The starting design was a helical minibinder of 68 residues, modelled against the stress-response A/B barrel domain-containing protein HS1 from Mesangiospermae. All structures and binding effects described here were computed, and none was measured.

Target sequence: MEEAKGPVKHVLLASFKDGVSPEKIEELIKGYANLVNLIEPMKAFHWGKDVSIENLHQGYTHIFESTFESKEAVAEYIAHPAHVEFATIFLGSLDKVLVIDYKPTSVSL

Starting design: GLSRELARFFVRSYARKVRREARKRGFSDAETERAARRYERLARRFFRRGGDMLDAAAQRRMRREVLQ

Predicted starting complex, target first:
Amino acid sequence: MEEAKGPVKHVLLASFKDGVSPEKIEELIKGYANLVNLIEPMKAFHWGKDVSIENLHQGYTHIFESTFESKEAVAEYIAHPAHVEFATIFLGSLDKVLVIDYKPTSVSL
Amino acid sequence: GLSRELARFFVRSYARKVRREARKRGFSDAETERAARRYERLARRFFRRGGDMLDAAAQRRMRREVLQ
Repeated sequence: MEEAKGPVKHVLLASFKDGVSPEKIEELIKGYANLVNLIEPMKAFHWGKDVSIENLHQGYTHIFESTFESKEAVAEYIAHPAHVEFATIFLGSLDKVLVIDYKPTSVSL
Repeated sequence: GLSRELARFFVRSYARKVRREARKRGFSDAETERAARRYERLARRFFRRGGDMLDAAAQRRMRREVLQ
């Protein structure tokens, strides 16, 4: 039985360690985005800073969203040498990280 | 301004991409390695001269040069 294909969103919430400069953060974000040019299964990348006003962010300051065509594509991304090497650098700068992978699902009402 | 750590990461990663592209074009193993080493020299020089390693057009130009 073949699993139905659909996009997967790889969502990473983060806060950065004290002492990581704004310039370093900018370089890391640009490097993360550039993985789209290095890792074929990674189809899109977006990021943002938290702008919520309810104080429910739990200390996370940044969100990073990558788009893949399937769970298998995410697995290929995880194992890709560029991801392995970049993740070592990127995660080394983070104070906190939370990752959720999900498939967007519409609700018909 | 990339850090040296990130610059080294990009040189390695794009050199791997050069090797894959060379093999798809039918380069021999020796030709593939020569293309990758030439790319590394171009990329390191580009970075030393203040080039932006995240510039996609510059990366494409360097790869095209070594895959001709």

The binder rested mainly on its first helix. Its F9 lay among target L35, L38, A82, E85, F86 and I89, with binder L6, F10, S13 and Y14 extending the contact, while its R12 and R16 formed salt bridges to target E85. The binder's N-terminal loop met target E27, and L54, in a later loop, leaned on target K30 and N34.

The first trial, F10L/Y14D/F27W, was strongly disfavored by the calculation. Binder F10 had covered target G31, N34 and L38, Y14 had hydrogen-bonded to target N34 and touched L38, and binder F27 had lain outside the interface. The mutant could not be placed reliably. A carboxylate beside the target leucine may have been costly, but the mutations were not separated.

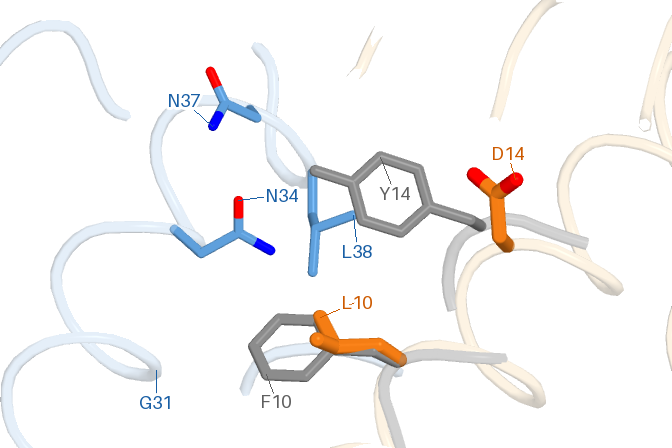
F10L and Y14D are shown near target G31, N34, N37 and L38, with old side chains gray, new ones orange and target residues blue. Here and below, any dashes link polar atoms that lie close in one sampled model; the discussion ignores those that don't recur across predictions.

F9Y/R20E/L54M was predicted to bind more weakly than the starting design. The tyrosine hydrogen-bonded to the backbone of target A82 but lost contact with L35, suggesting that a hydroxyl suited this largely nonpolar site poorly. Binder M54 kept the leucine's partners and position 20 was peripheral, though either could have contributed. Binder L2 and F10 also slipped off target E27 and G31, respectively.

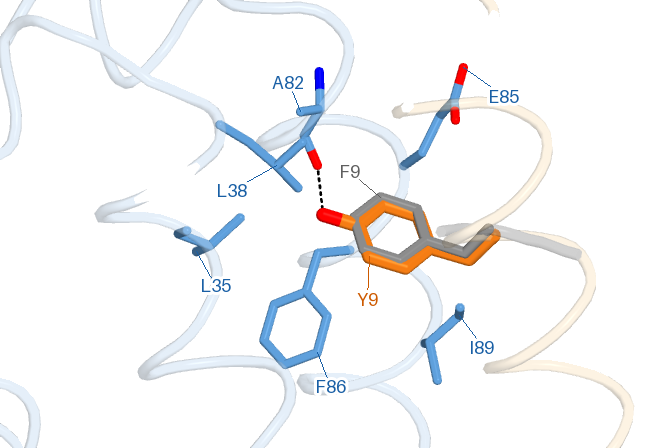
F9Y is shown among target L35, L38, A82, E85, F86 and I89.

With E5H/R12K/L54R, predicted affinity fell sharply. The mutations altered the binder residues facing target I89, E85 and the K30/N34 patch, and no dependable binding arrangement remained. Repulsion between the new arginine and target K30 was one possible cause.

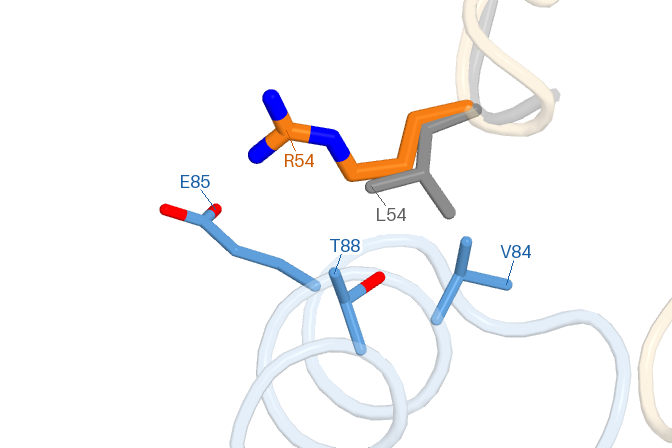
L54R is shown with target V84, E85 and T88, the old binder superimposed on the new pose.

L6M/E21L was predicted to bind better and became the best design so far. In the first helix, M6 retained target E27 and F86 and exchanged I89 for L28, perhaps because an unbranched, flexible chain could reach further. Binder position 21 stayed clear of the target. Elsewhere, binder E5 gained a salt bridge to target K24, and binder K17 a hydrogen bond to the backbone of target N37. Neither mutation could be credited alone.

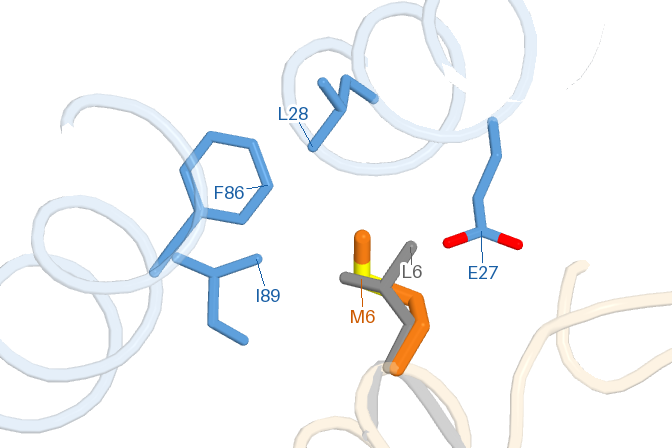
L6M is shown with target E27, L28, F86 and I89.

Adding R20V/K24R/L54F raised predicted affinity again, and all three were kept. Binder positions 20 and 24 had no lasting contacts before or after. F54 lay across target E27, K30 and G31, where the leucine had met K30 and N34. Glycine leaves a helix surface open, which may have suited a flat ring. Binder L2 settled against target K24 and L28, while the binder lost its S3 hydrogen bond, its E5 salt bridge and the contact of F10 with target G31.

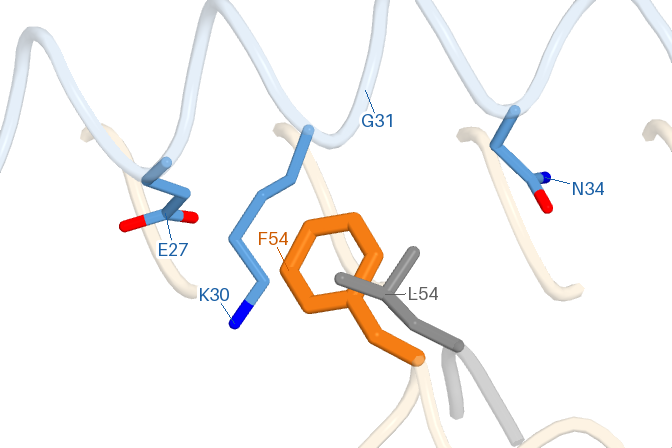
L54F is shown with target E27, K30, G31 and N34.

The single mutation S13I was expected to hurt binding severely. The small serine, in the first helix, had sat against target L38, and with isoleucine the calculation found no convincing complex. Although a leucine neighbor might seem to invite a hydrophobic partner, there was probably no room for a bulky, branched one.

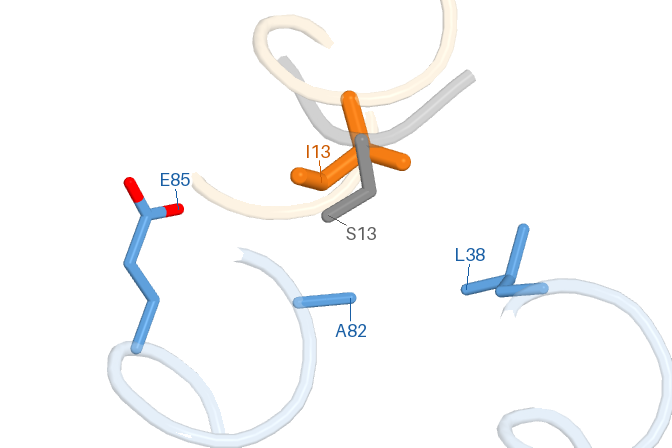
S13I is shown with target L38, A82 and E85.

L2M/Y14N was favored by the calculation and carried forward. Both positions gave up contacts: M2 left target K24 and L28 and only grazed E27, while N14 lost the hydrogen bond to target N34 and scarcely reached L38. However, binder S3, E5 and F10 recovered their interactions with target E27, K24 and G31, respectively. The pair may have let the helix seat itself better.

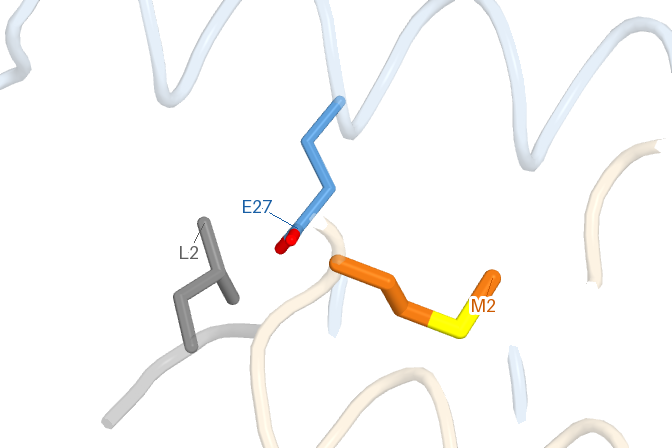
L2M is shown near target E27, the old binder superimposed on the new pose.

E5M/F54M was predicted to bind worse than the best design so far. M5 still touched target I89 but could not form the salt bridge to K24, and M54 held target E27, K30 and N34 without covering G31. Binder M6 shifted from target L28 to I89, and target N37 exchanged binder K17 for A56 and R63. Losing the charge, the ring or both plausibly outweighed the new contacts.

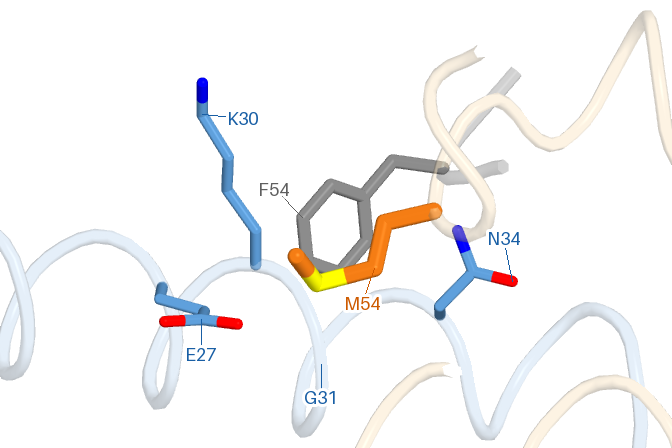
F54M is shown with target E27, K30, G31 and N34.

For M6V/F9S/A56L, predicted affinity dropped steeply, and the binder had no well-defined position. Shortening M6 and replacing F9 with a small polar residue presumably removed much of the nonpolar surface that met target L28, L35, F86 and I89. The larger residue at binder position 56, in the third helix near target N37, may also have mattered.

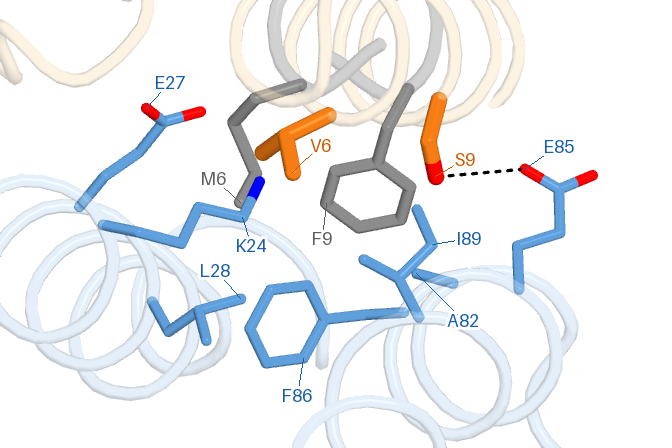
F9S and M6V are shown with target K24, E27, L28, A82, E85, F86 and I89.

F10L alone was predicted to bind more tightly and joined the best design so far. The leucine only brushed target N34 and L38 and relinquished G31, which binder M6 now reached. A smaller side chain apparently let its neighbor pack more closely. The same mutation had appeared in the first trial, so the loss there probably arose from its companions or from the different background.

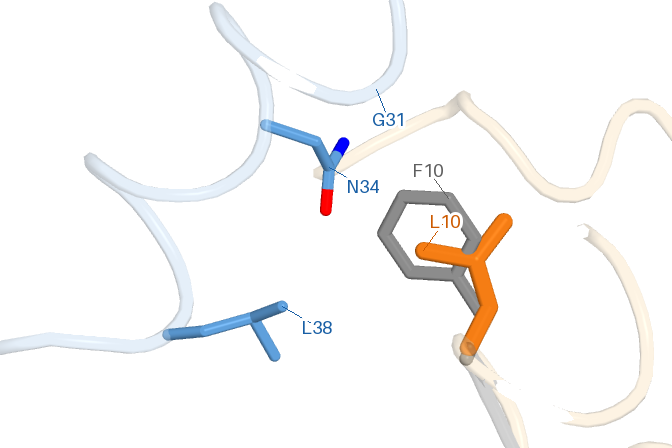
F10L is shown with target G31, N34 and L38.

E5L/R12K left predicted affinity essentially unchanged and was not retained. K12 preserved the salt bridge to target E85, and L5 kept target I89 but lost the bridge to K24. Binder M2 gained target K24, E27 and L28 as binder M6 withdrew from E27 and G31, so gains and losses may have balanced. Lysine thus seemed tolerable at position 12.

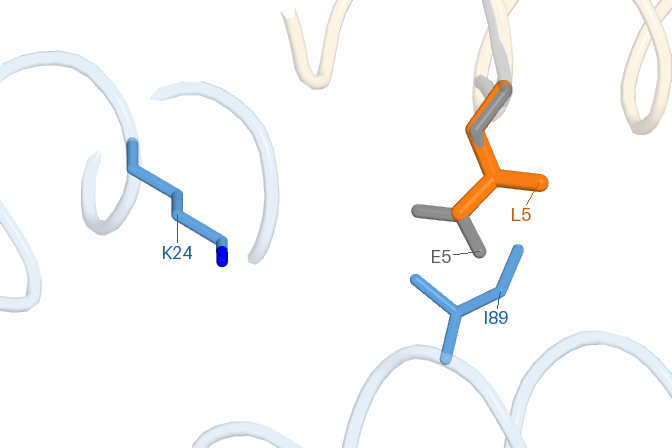
E5L is shown with target K24 and I89.

R12H/K17M was predicted to bind far more weakly. Histidine, which is shorter than arginine and mostly uncharged, lost the salt bridge to target E85. Methionine could not replace the lysine's hydrogen bond to the backbone of target N37, and instead met target P81 and V84 in a different binding orientation. These polar links may together have held the first helix in register.

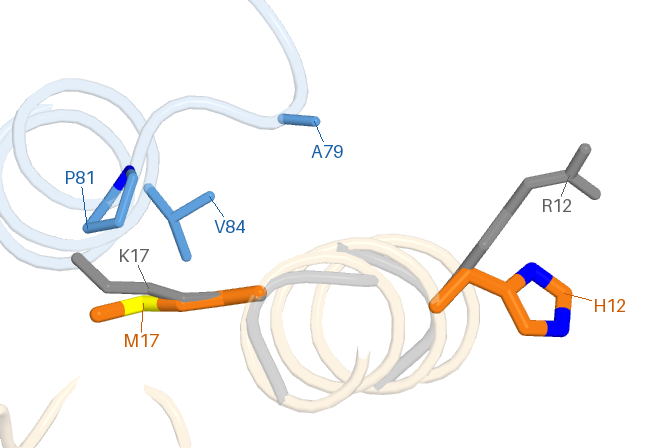
K17M and R12H are shown with target A79, P81 and V84, the old binder superimposed on the new pose.

L10P/R12K was heavily disfavored by the calculation. K12 again paired with target E85, but P10 made no persistent contact, and binder S3, E5 and M6 lost interactions with target E27, K24 and G31, respectively. Since lysine had been tolerated before, the likelier cause was proline, which lacks a backbone amide hydrogen and tends to distort a helix.

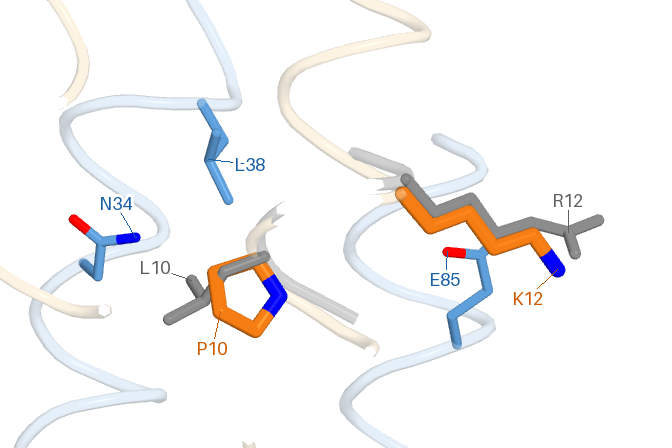
R12K and L10P are shown with target N34, L38 and E85.

D29E/R49N was expected neither to help nor to hurt, and was set aside. Both positions lay in the binder's second helix and did not engage the target in either form.

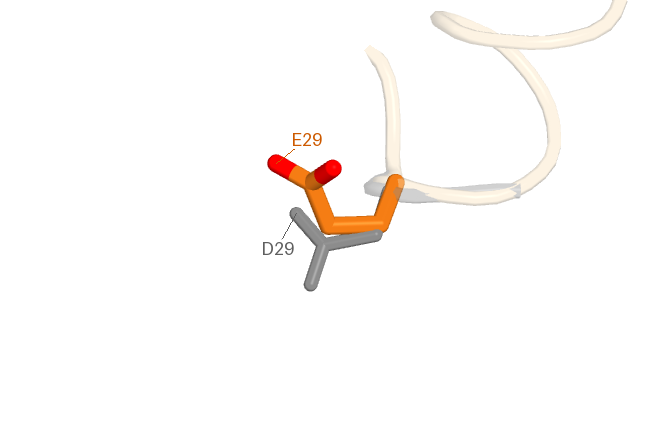
D29E is shown, with no target residue near enough to draw.

V20R/A56S/M62I was predicted to bind about as well as the best design so far, which it did not replace. S56 turned a packing contact with target N37 into a hydrogen bond, R20 only skimmed target L38, and I62 stayed off the interface. Any gain may have been offset as binder F9 lost target L35, and binder F54 and Q59 lost hydrogen bonds to target N34.

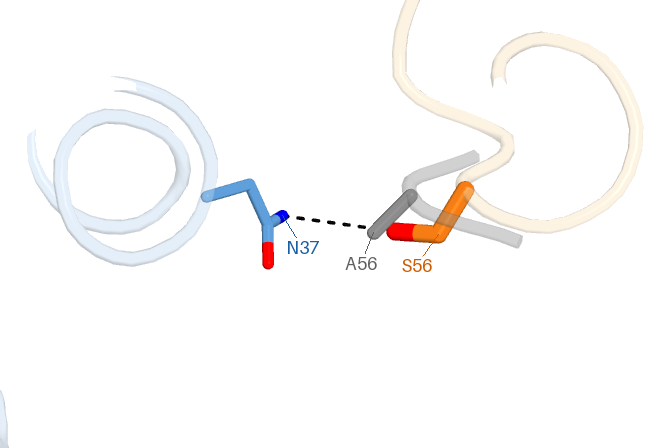
A56S is shown with target N37.

R49N on its own made no appreciable difference to predicted affinity and was not kept. Neither side chain at this second-helix position formed a lasting contact with the target.

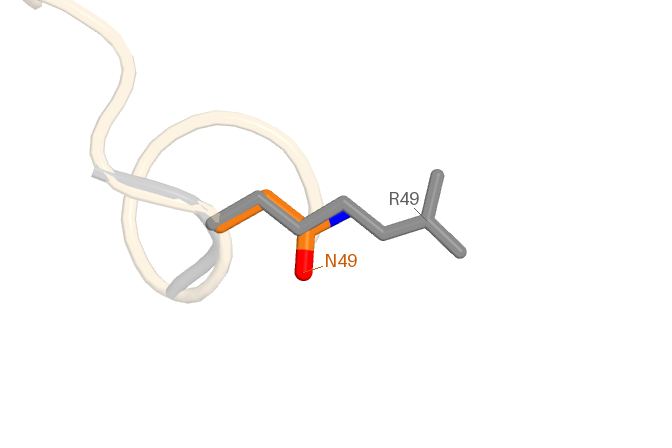
R49N is shown, with no target residue near enough to draw.

The best design overall was therefore L2M/L6M/F10L/Y14N/R20V/E21L/K24R/L54F. It was predicted to bind far better than the starting design, with a confidently modelled interface.

Final design: GMSREMARFLVRSNARKVRVLARRRGFSDAETERAARRYERLARRFFRRGGDMFDAAAQRRMRREVLQ

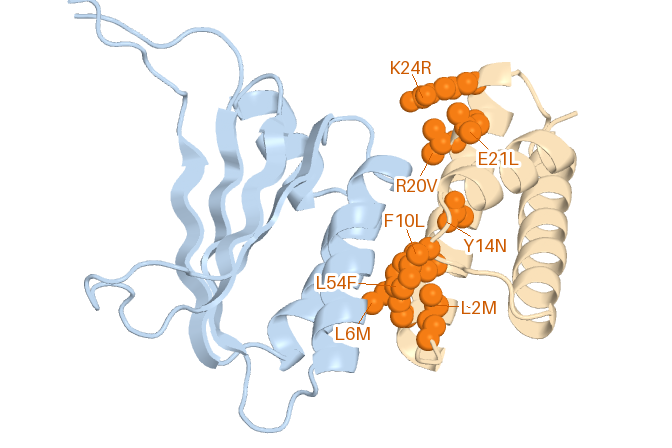
The whole final complex is shown with the target pale blue, the binder pale orange and the side chains that differ from the start as orange spheres.

Taken together, the predictions favored a binder with an unbroken first helix presenting phenylalanine at position 9 to the nonpolar site around target L35, L38, F86 and I89. They favored designs with a flexible methionine at 6 reaching target L28 and G31, and an aromatic ring at loop position 54 over target E27, K30 and G31, although these preferences came from combined mutations. Near target L38, modest size was preferred: leucine at 10, serine at 13 and, less certainly, asparagine at 14.

Polar contacts framed this core. Positive side chains at binder positions 12 and 16 paired with target E85, binder R24 paired with target E40, and binder K17, Q59 and R63 hydrogen-bonded to target N37. Binder S3 bonded to target E27, while the bridge from binder E5 to target K24 appeared replaceable, and the second-helix mutations offered nothing. The predictions argued against branched bulk at 13, and against designs with proline at 10, serine or tyrosine at 9, aspartate at 14, arginine at 54, or the joint loss of positive charge at 12 and 17.